# Tuning a nanobody against mitochondrial ribosomal protein S34

The target, mitochondrial ribosomal protein S34 from Chloropicon roscoffensis (possibly one domain of it): MAAPLKQGVKLFEIVKKLPGLGIGRTVTRVTWPSDSYWRIVDVKPKVDGNSGKIWGYKVWKGEKQTSDHCKVFGSAKKVWTLLPKDAHPEKL

The starting binder, a nanobody of 124 residues: EVQLVESGGGLVRAGGSLRLSCAASLRPYLFALLYMGWFRQDPGKEREFVAAIEGKSGRTSYPDSVKGRFTISKDNARNAVYLQMNNLKPEDTAVYYCAVGRFFTRSESEYPYWGQGTQVTVSS

Co-folded model of the target and the binder:
Amino acid sequence: MAAPLKQGVKLFEIVKKLPGLGIGRTVTRVTWPSDSYWRIVDVKPKVDGNSGKIWGYKVWKGEKQTSDHCKVFGSAKKVWTLLPKDAHPEKL
Amino acid sequence: EVQLVESGGGLVRAGGSLRLSCAASLRPYLFALLYMGWFRQDPGKEREFVAAIEGKSGRTSYPDSVKGRFTISKDNARNAVYLQMNNLKPEDTAVYYCAVGRFFTRSESEYPYWGQGTQVTVSS
């Protein structure tokens, strides 16, 4: 294979650097189809500030897959990237 | 704020066609990112999902009751969504509502904004 695919980071590495721990922001994986993402709703850091629990809701090809407060699966995998603020507007 | 205005309803004989229009008061950029749906309702009954269209891809969804007869379309340049209704039947008689939301869904609870509705009456 030629160049390797883009790689992401652990989800907590993204949210810990964001204002408000990234609540309201959307994250995805480079391998996912369009309009597929999690929106971050809640974050509970551990004492060390480098890990913790993250909740949100998942959208897959535009279809909401979960309740509004669902634990994000696979958050510890190095596969996550941050989407621009305006990629998926929350308010109309 | 979002405003949706439906038009094109009326009286038509069974087997006929109508084209409904829905104009949205949204910035064109925002409209292009959103999801539109059509619902219908008889008095005293729950709203029934009729059609949805995905913002970017134009992917559509229909229940079996209208599949093959109704077509939803979206014109981002005109901030409008349409419902072409062919081979109309008396059971299609209802008030038809346009709705806008953030998800590709059949669930009315996921659409925060609605039009006033337009009456469609299909006579036998």
């Amino acid at each position: 294979m030629a160049a390797p695919l883009k790689q992401g980071v652990k989800l907590f590495e993204i949210v810990k650097k964001l204002p408000g721990l990234g609540i309201g922001r959307t994250v995805t994986r480079v391998t996912w189809p369009s309009d597929s993402y999690w929106r971050i709703v809640d974050v509970k850091p551990k004492v060390d500030g480098n890990s913790g629990k993250i909740w949100g809701y998942k959208v897959w090809k535009g279809e909401k897959q979960t309740s509004d407060h669902c634990k994000v699966f696979g958050s510890a995998k190095k596969v996550w990237t941050l989407l621009p603020k305006d990629a998926h507007p929350e308010k109309l | 704020e979002v405003q949706l205005v439906e038009s094109g309803g009326g009286l038509v004989r069974a087997g006929g066609s109508l084209r409904l229009s829905c104009a949205a008061s949204l910035r064109p950029y925002l409209f292009a990112l959103l999801y539109m749906g059509w619902f219908r309702q008889d008095p005293g009954k729950e709203r029934e999902f009729v059609a949805a269209i995905e913002g970017k891809s134009g992917r559509t969804s229909y229940p079996d009751s209208v599949k093959g007869r109704f077509t939803i379309s979206k014109d981002n340049a005109r901030n409008a969504v349409y419902l072409q209704m062919n081979n109309l039947k008396p059971e299609d008689t209802a008030v038809y509502y346009c709705a806008v939301g953030r998800f590709f869904t059949r669930s009315e609870s996921e659409y925060p904004y609605w039009g006033q509705g337009t009456q469609v009456t299909v006579s036998s």

The site combined target strand residues, including Arg39, Tyr57 and Val59, with three loop stretches: Pro33 to Asp35, Lys61 to Lys64, and Asp86 to Leu92 at the end of the chain. The nanobody faced it mainly with its three variable loops, CDR1, CDR2 and CDR3. Numbering runs sequentially along each chain and follows no antibody scheme. All structures and binding effects described here were predicted by computation, and none was measured.

## Round 1: Leu34→Ile

In the starting binder, Leu34 of CDR1 packed against the target's Leu92. Replacing it with isoleucine was computed to be unfavorable, and the starting design was retained. The variant had no reliable binding pose. Isoleucine branches closer to the backbone, which may have fitted poorly in this version of the binder.

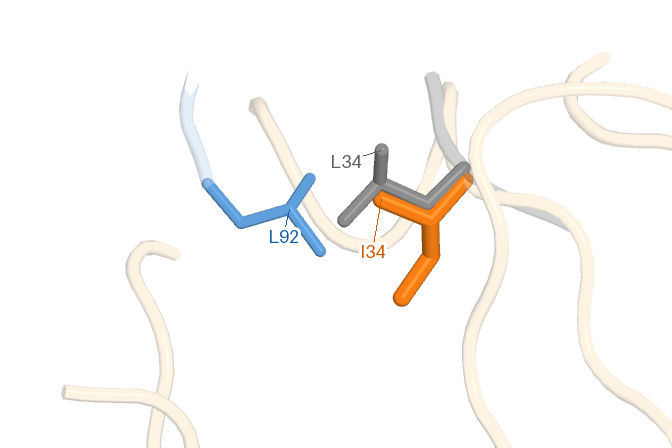
Leu34→Ile overlaid on the earlier pose, with the old side chain in gray, the new one in orange and the target's Leu92 in blue. These views use one predicted model apiece and draw its polar contacts as dashes; only those that persist from model to model count as bonds in the text.

## Round 2: Phe104→Trp

Phe104 of CDR3 lay against the target's Gly62 and Glu63, with a backbone-to-backbone hydrogen bond to Gly62. Tryptophan here made the nanobody more likely to bind, by the model, and was carried forward.

Trp104 kept the same contacts. Elsewhere, the binder's Tyr35 stopped packing on Gly62, and its Arg59 lost a salt bridge to Glu63. The larger ring may have covered the loop better, but the contacts alone did not explain the gain.

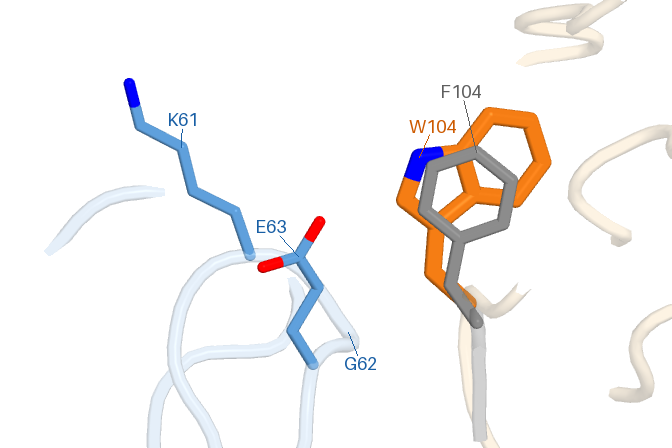
Phe104→Trp beside the target's Lys61, Gly62 and Glu63.

## Round 3: Leu34→Ile

The binder's Leu34, which packed on the target's Leu92, was again replaced by isoleucine, now with Trp104 present. Predicted binding was essentially unchanged, so leucine stayed. Ile34 kept the contact, and the binder's Leu26 also reached Leu92. The contrast with round 1 suggested that this replacement depended on the rest of the design.

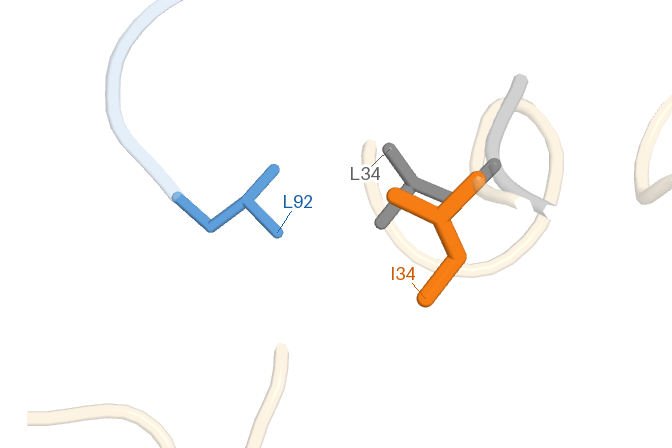
Leu34→Ile next to the target's Leu92.

## Round 4: Leu33→His, Glu54→Thr and Trp104→Leu

These replacements spanned all three CDRs. Leu33 had packed on the target's Pro89, Glu54 had sat near the like-charged Asp35, and Trp104 had covered Gly62 and Glu63. Together they were computed to be strongly favorable, giving a new best design so far.

His33 kept the Pro89 contact while packing on the target's Asp86 and Ala87 and hydrogen bonding to their backbone. Thr54 rested against Asp35, and Leu104 preserved the tryptophan's contacts. The binder's Ser57 and Arg59 gained hydrogen bonds to Asp35 and the Ser34 backbone, respectively, and Tyr35 returned to Gly62. Added hydrogen bonds and relief of charge repulsion were plausible causes, though no single replacement could be credited.

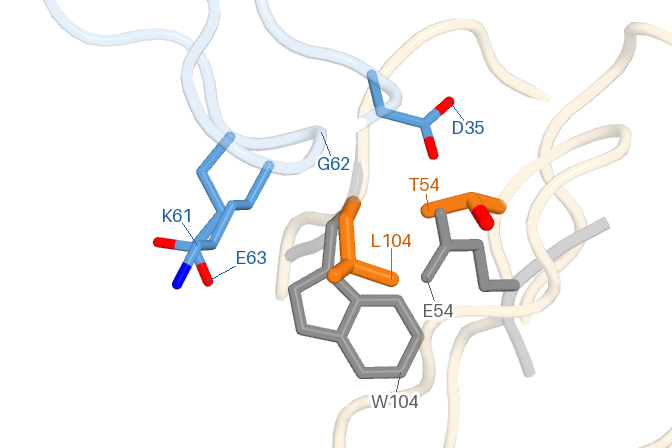
Trp104→Leu and Glu54→Thr with the target's Asp35, Lys61, Gly62 and Glu63.

## Round 5: Tyr29→Asp

Tyr29 of CDR1 had no persistent contact with the target. With aspartate in its place, the binder was less likely to bind, by the model, and the replacement was dropped. Asp29 lay close to the target's Asp86, so repulsion between the two carboxylates was the likely cost.

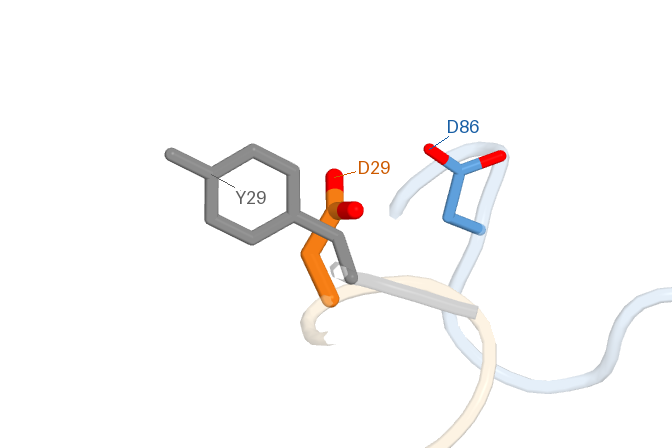
Tyr29→Asp near the target's Asp86.

## Round 6: Leu30→Val, Phe103→Tyr and Leu104→Met

The binder's Leu30 had packed on the target's Pro89 and Leu92, Phe103 on Tyr57, Val59 and Lys64, and Leu104 on Gly62 and Glu63. The combination was computed to be highly unfavorable and was discarded. No dependable pose emerged. A shortened side chain, an added hydroxyl or a more flexible one could each have disturbed packing, but their effects could not be separated.

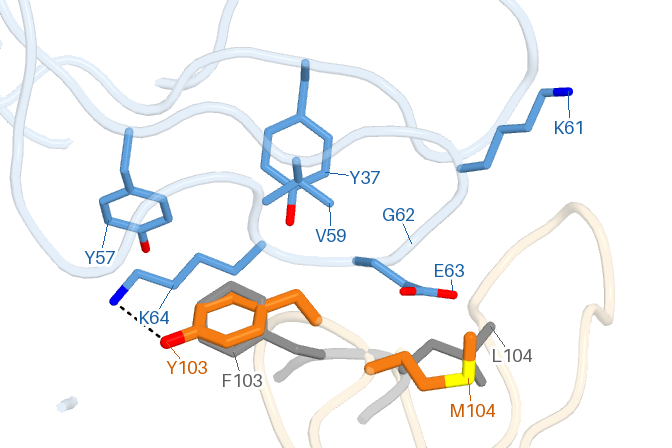
Phe103→Tyr and Leu104→Met among target residues including Tyr57, Val59, Gly62, Glu63 and Lys64.

## Round 7: Tyr29→Glu

The binder's Tyr29, still without a lasting target contact, was replaced by glutamate. The computed effect was about neutral, and tyrosine remained. Glu29 made no consistent contact either. Its extra methylene may have let the charge avoid the target's Asp86, as aspartate had not.

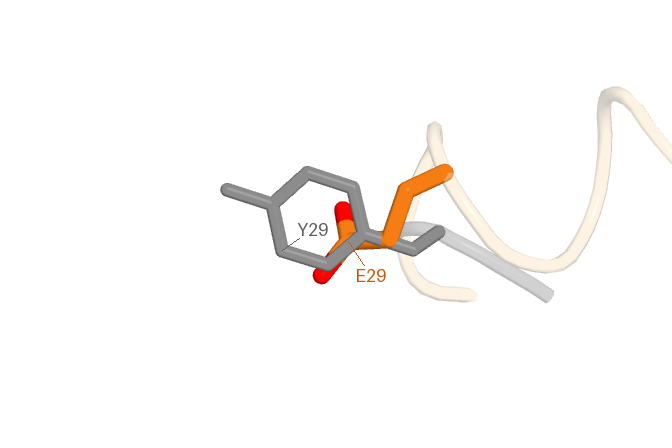
Tyr29→Glu, with no target residue close enough to be drawn.

## Round 8: Arg102→Leu

Arg102 of CDR3 hydrogen bonded to the target's Tyr57 and packed on Glu90 and Leu92, although it also lay near the positive Arg39. The leucine variant was far less likely to bind, by the model, and was set aside. It could not be placed with confidence. Arginine's reach and hydrogen bond were apparently worth more than any relief from the neighboring charge.

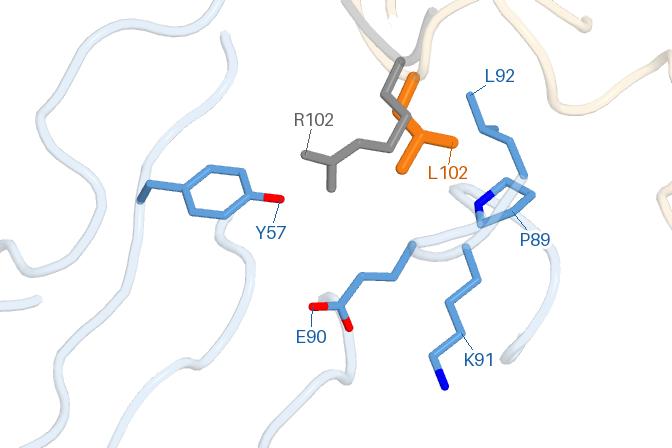
Arg102→Leu overlaid on the earlier pose, with the target's Tyr57, Pro89, Glu90, Lys91 and Leu92.

## Round 9: Tyr35→Lys

Tyr35 of CDR1 linked two target loops, hydrogen bonding to Asp35 and packing on Gly62. Lysine was computed to be very unfavorable, so tyrosine was kept. The model found no convincing pose. Although lysine could in principle pair with aspartate, its flexible chain probably could not stand in for a flat ring with a precisely placed hydroxyl.

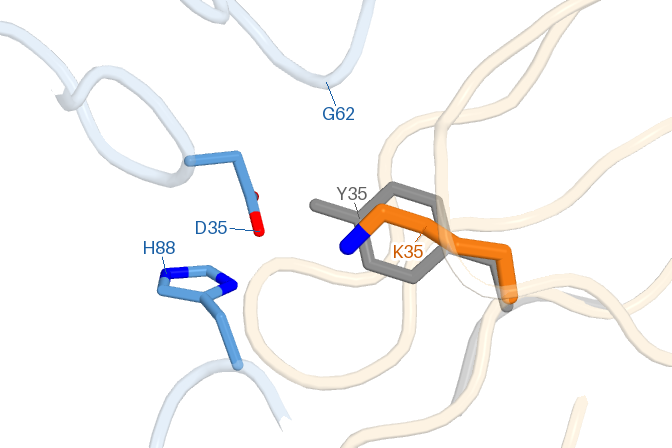
Tyr35→Lys overlaid on the earlier pose, with the target's Asp35, Gly62 and His88.

## Round 10: Pro112→Arg

Pro112 of CDR3 packed on the target's Leu92. Arginine made the design more likely to bind, by the model, and this variant became the best design so far. Arg112 only grazed Leu92, so direct contacts did not account for the improvement. A freer backbone or the added positive charge may have contributed.

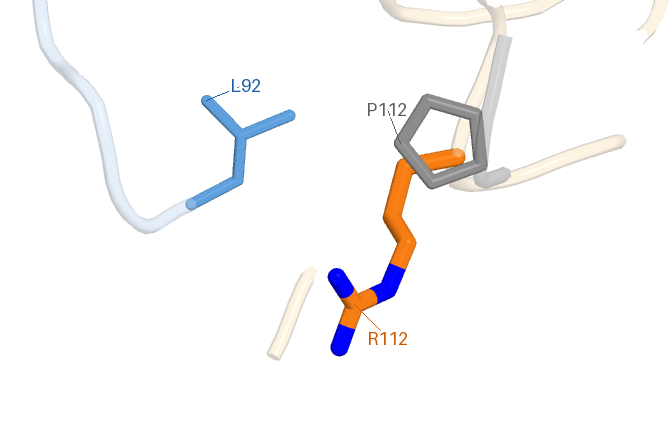
Pro112→Arg beside the target's Leu92.

## Round 11: Tyr35→Leu

The binder's Tyr35, hydrogen bonded to the target's Asp35 and packed against both it and Gly62, was replaced by leucine. The change was computed to be strongly unfavorable and was not kept.

Leu35 scarcely reached Gly62, and the nanobody shifted. Its Leu30, Leu34 and Gly55 found new contacts with the target's Pro84, Ala87 and Asp35, respectively, but His33 lost its packing on Asp86 and Pro89 and its hydrogen bond to Ala87. Tyrosine therefore seemed to help position the wider interface.

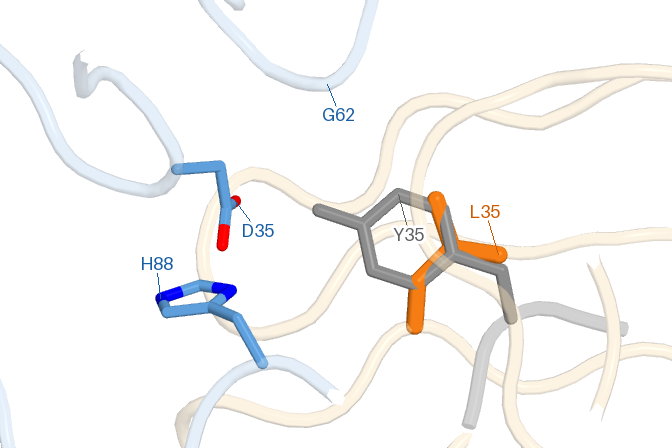
Tyr35→Leu with the target's Asp35, Gly62 and His88.

## Round 12: Arg102→Trp

The binder's Arg102, still near the target's Arg39, bonded to Tyr57 and packed on Glu90, was replaced by tryptophan. By the model, binding became much less likely, and arginine stayed. No trustworthy pose was obtained. As with leucine, a hydrophobic side chain apparently could not substitute for a long, flexible one with a charged tip.

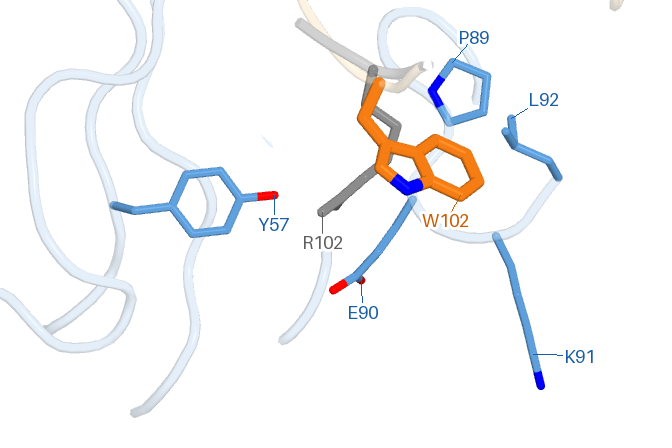
Arg102→Trp overlaid on the earlier pose, with the target's Tyr57, Pro89, Glu90, Lys91 and Leu92.

## Round 13: Arg59→Ala

Arg59 of CDR2 formed a salt bridge with the target's Asp35, hydrogen bonded to the side chain and backbone of Ser34, and packed on the like-charged Lys61. Truncation to alanine was computed to be highly unfavorable and was rejected. The pose became uncertain, probably because a methyl group could supply none of those polar interactions.

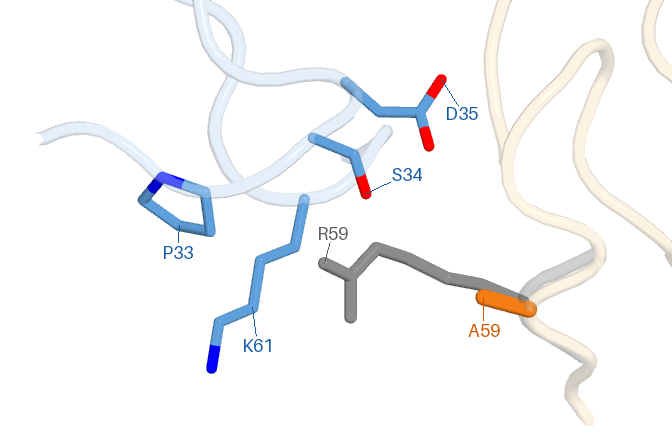
Arg59→Ala overlaid on the earlier pose, with the target's Pro33, Ser34, Asp35 and Lys61.

## Round 14: Tyr35→Trp

Tryptophan took the place of the binder's Tyr35, which contacted the target's Asp35 and Gly62. This variant was far less likely to bind, by the model, leaving the best design so far unchanged. It had no well-defined pose. Aromatic character alone seemed insufficient, since the indole is bulkier and places its hydrogen bond donor differently.

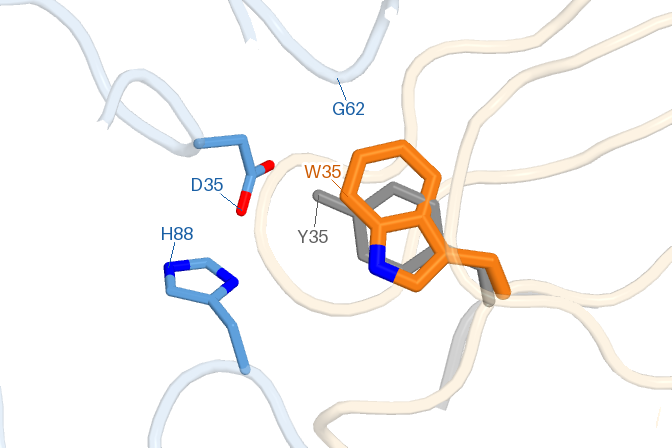
Tyr35→Trp with the target's Asp35, Gly62 and His88.

## Round 15: Tyr29→Phe, Thr54→Ile and Ser57→Asp

The binder's Tyr29 now brushed the target's Asp86, while Thr54 packed on Asp35 and Ser57 hydrogen bonded to it. The three replacements were computed to be very unfavorable and were abandoned. No reliable pose remained. Asp57 would have exchanged a hydrogen bond donor for a negative charge beside Asp35, a plausible cause, but the other two replacements could not be excluded.

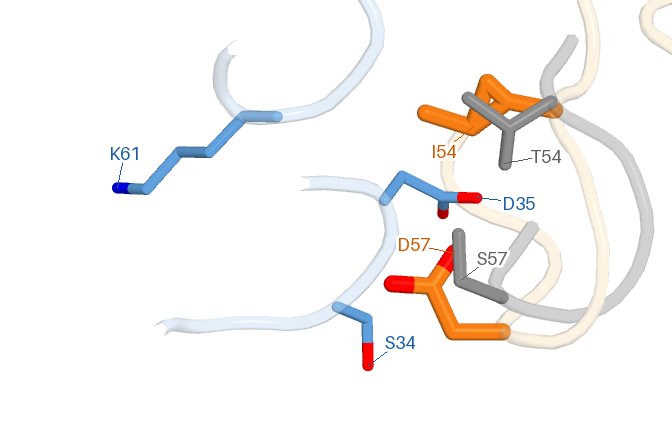
Ser57→Asp and Thr54→Ile near the target's Ser34, Asp35 and Lys61.

## Round 16: Tyr35→Gln

The binder's Tyr35, spanning the target's Asp35 and Gly62, was replaced by glutamine. The model made this variant much less likely to bind, and tyrosine was retained. Its placement was again uncertain. Glutamine can donate a hydrogen bond but lacks the ring, so all the replacements here pointed to a need for both tyrosine's shape and its hydroxyl.

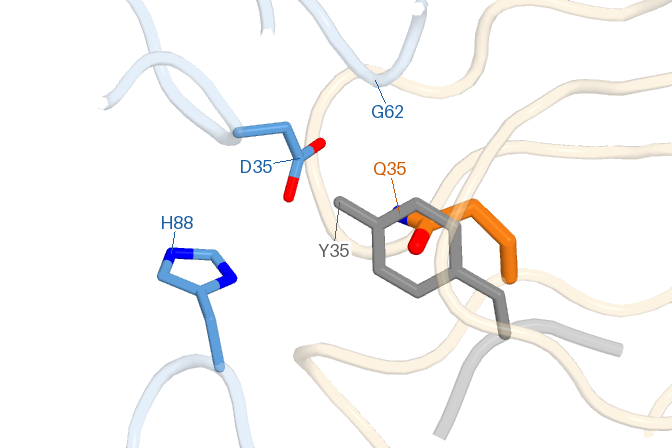
Tyr35→Gln with the target's Asp35, Gly62 and His88.

## Round 17: Tyr29→Glu, Ser107→Asp and Glu108→Arg

The binder's Tyr29 made only glancing contact with the target's Asp86, and Ser107 and Glu108 of CDR3 had no regular target partners. The set was computed to be favorable and was carried forward.

None of the new side chains touched the target consistently, so contacts left the gain unexplained. Glu29 alone had been neutral in round 7, hinting at the CDR3 pair, but that test used an earlier design.

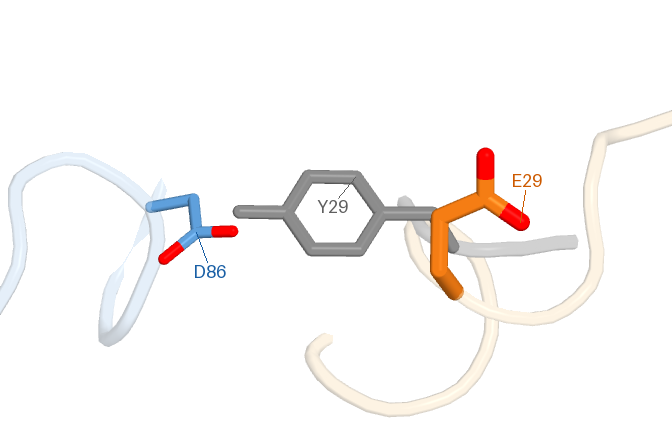
Tyr29→Glu with the target's Asp86.

## Round 18: Lys56→Arg

Lys56 of CDR2 had formed a salt bridge with the target's Asp35 in the starting design but no longer had a stable partner. Arginine left the binder about as likely to bind, by the model, and lysine was kept. Arg56 also stayed clear of the target, consistent with a conservative change outside the interface.

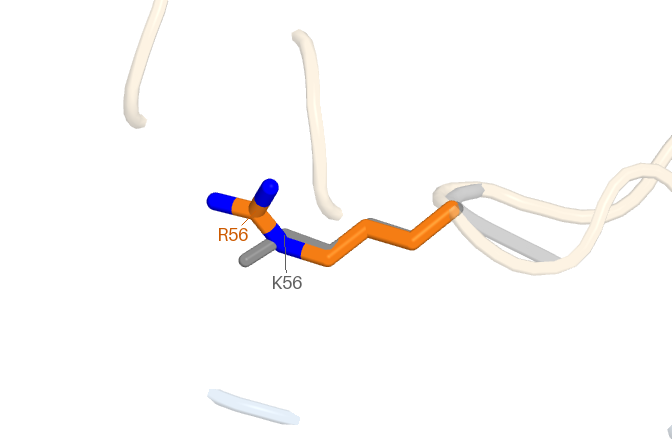
Lys56→Arg, with no target residue near enough to be drawn.

## The resulting design and what the target wants

The best design overall came from round 17: EVQLVESGGGLVRAGGSLRLSCAASLRPELFAHLYMGWFRQDPGKEREFVAAITGKSGRTSYPDSVKGRFTISKDNARNAVYLQMNNLKPEDTAVYYCAVGRFLTRDRSEYRYWGQGTQVTVSS

It carried Tyr29→Glu, Leu33→His, Glu54→Thr, Phe104→Leu, Ser107→Asp, Glu108→Arg and Pro112→Arg. Its interface was confidently modelled, and it was predicted to be far more likely to bind than the starting nanobody.

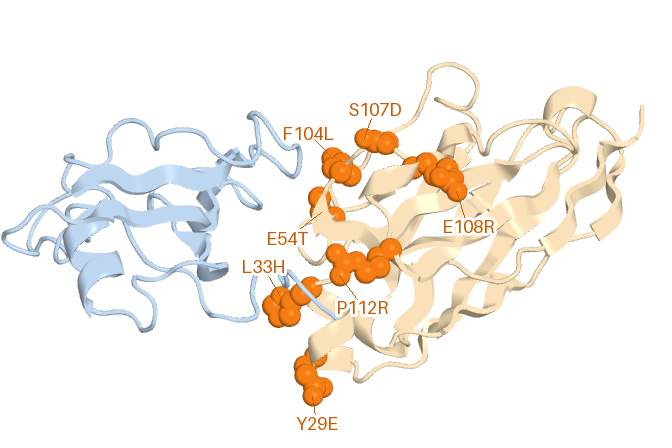
The final complex, with the target in pale blue, the binder in pale orange and side chains that differ from the start as orange spheres.

The predictions favored surrounding the target's Asp35 with hydrogen bond donors and positive charge, supplied by the binder's Tyr35, Ser57 and Arg59, with neutral Thr54 alongside. They also favored the binder's Arg102, which reached the target's Tyr57 and Glu90. Tyr35, Arg59 and Arg102 tolerated none of the replacements tried.

Around these anchors, the preferred design used His33 to bond to the backbone of the target's Asp86 and Ala87, and aromatic Phe103 to cover Tyr57, Val59 and Lys64. Binder position 104 held a backbone hydrogen bond to the target's Gly62 with any of three hydrophobic side chains: phenylalanine, tryptophan or leucine. The binder's Val2, Leu34 and Tyr113 packed on the target's Leu92. Most of these supporting roles rested on modelled contacts or combined replacements.

The predictions argued against aspartate at binder position 29 and, less directly, against acidic residues facing the target's Asp35. They also argued against removing a well-connected arginine merely because a positive target residue lay nearby.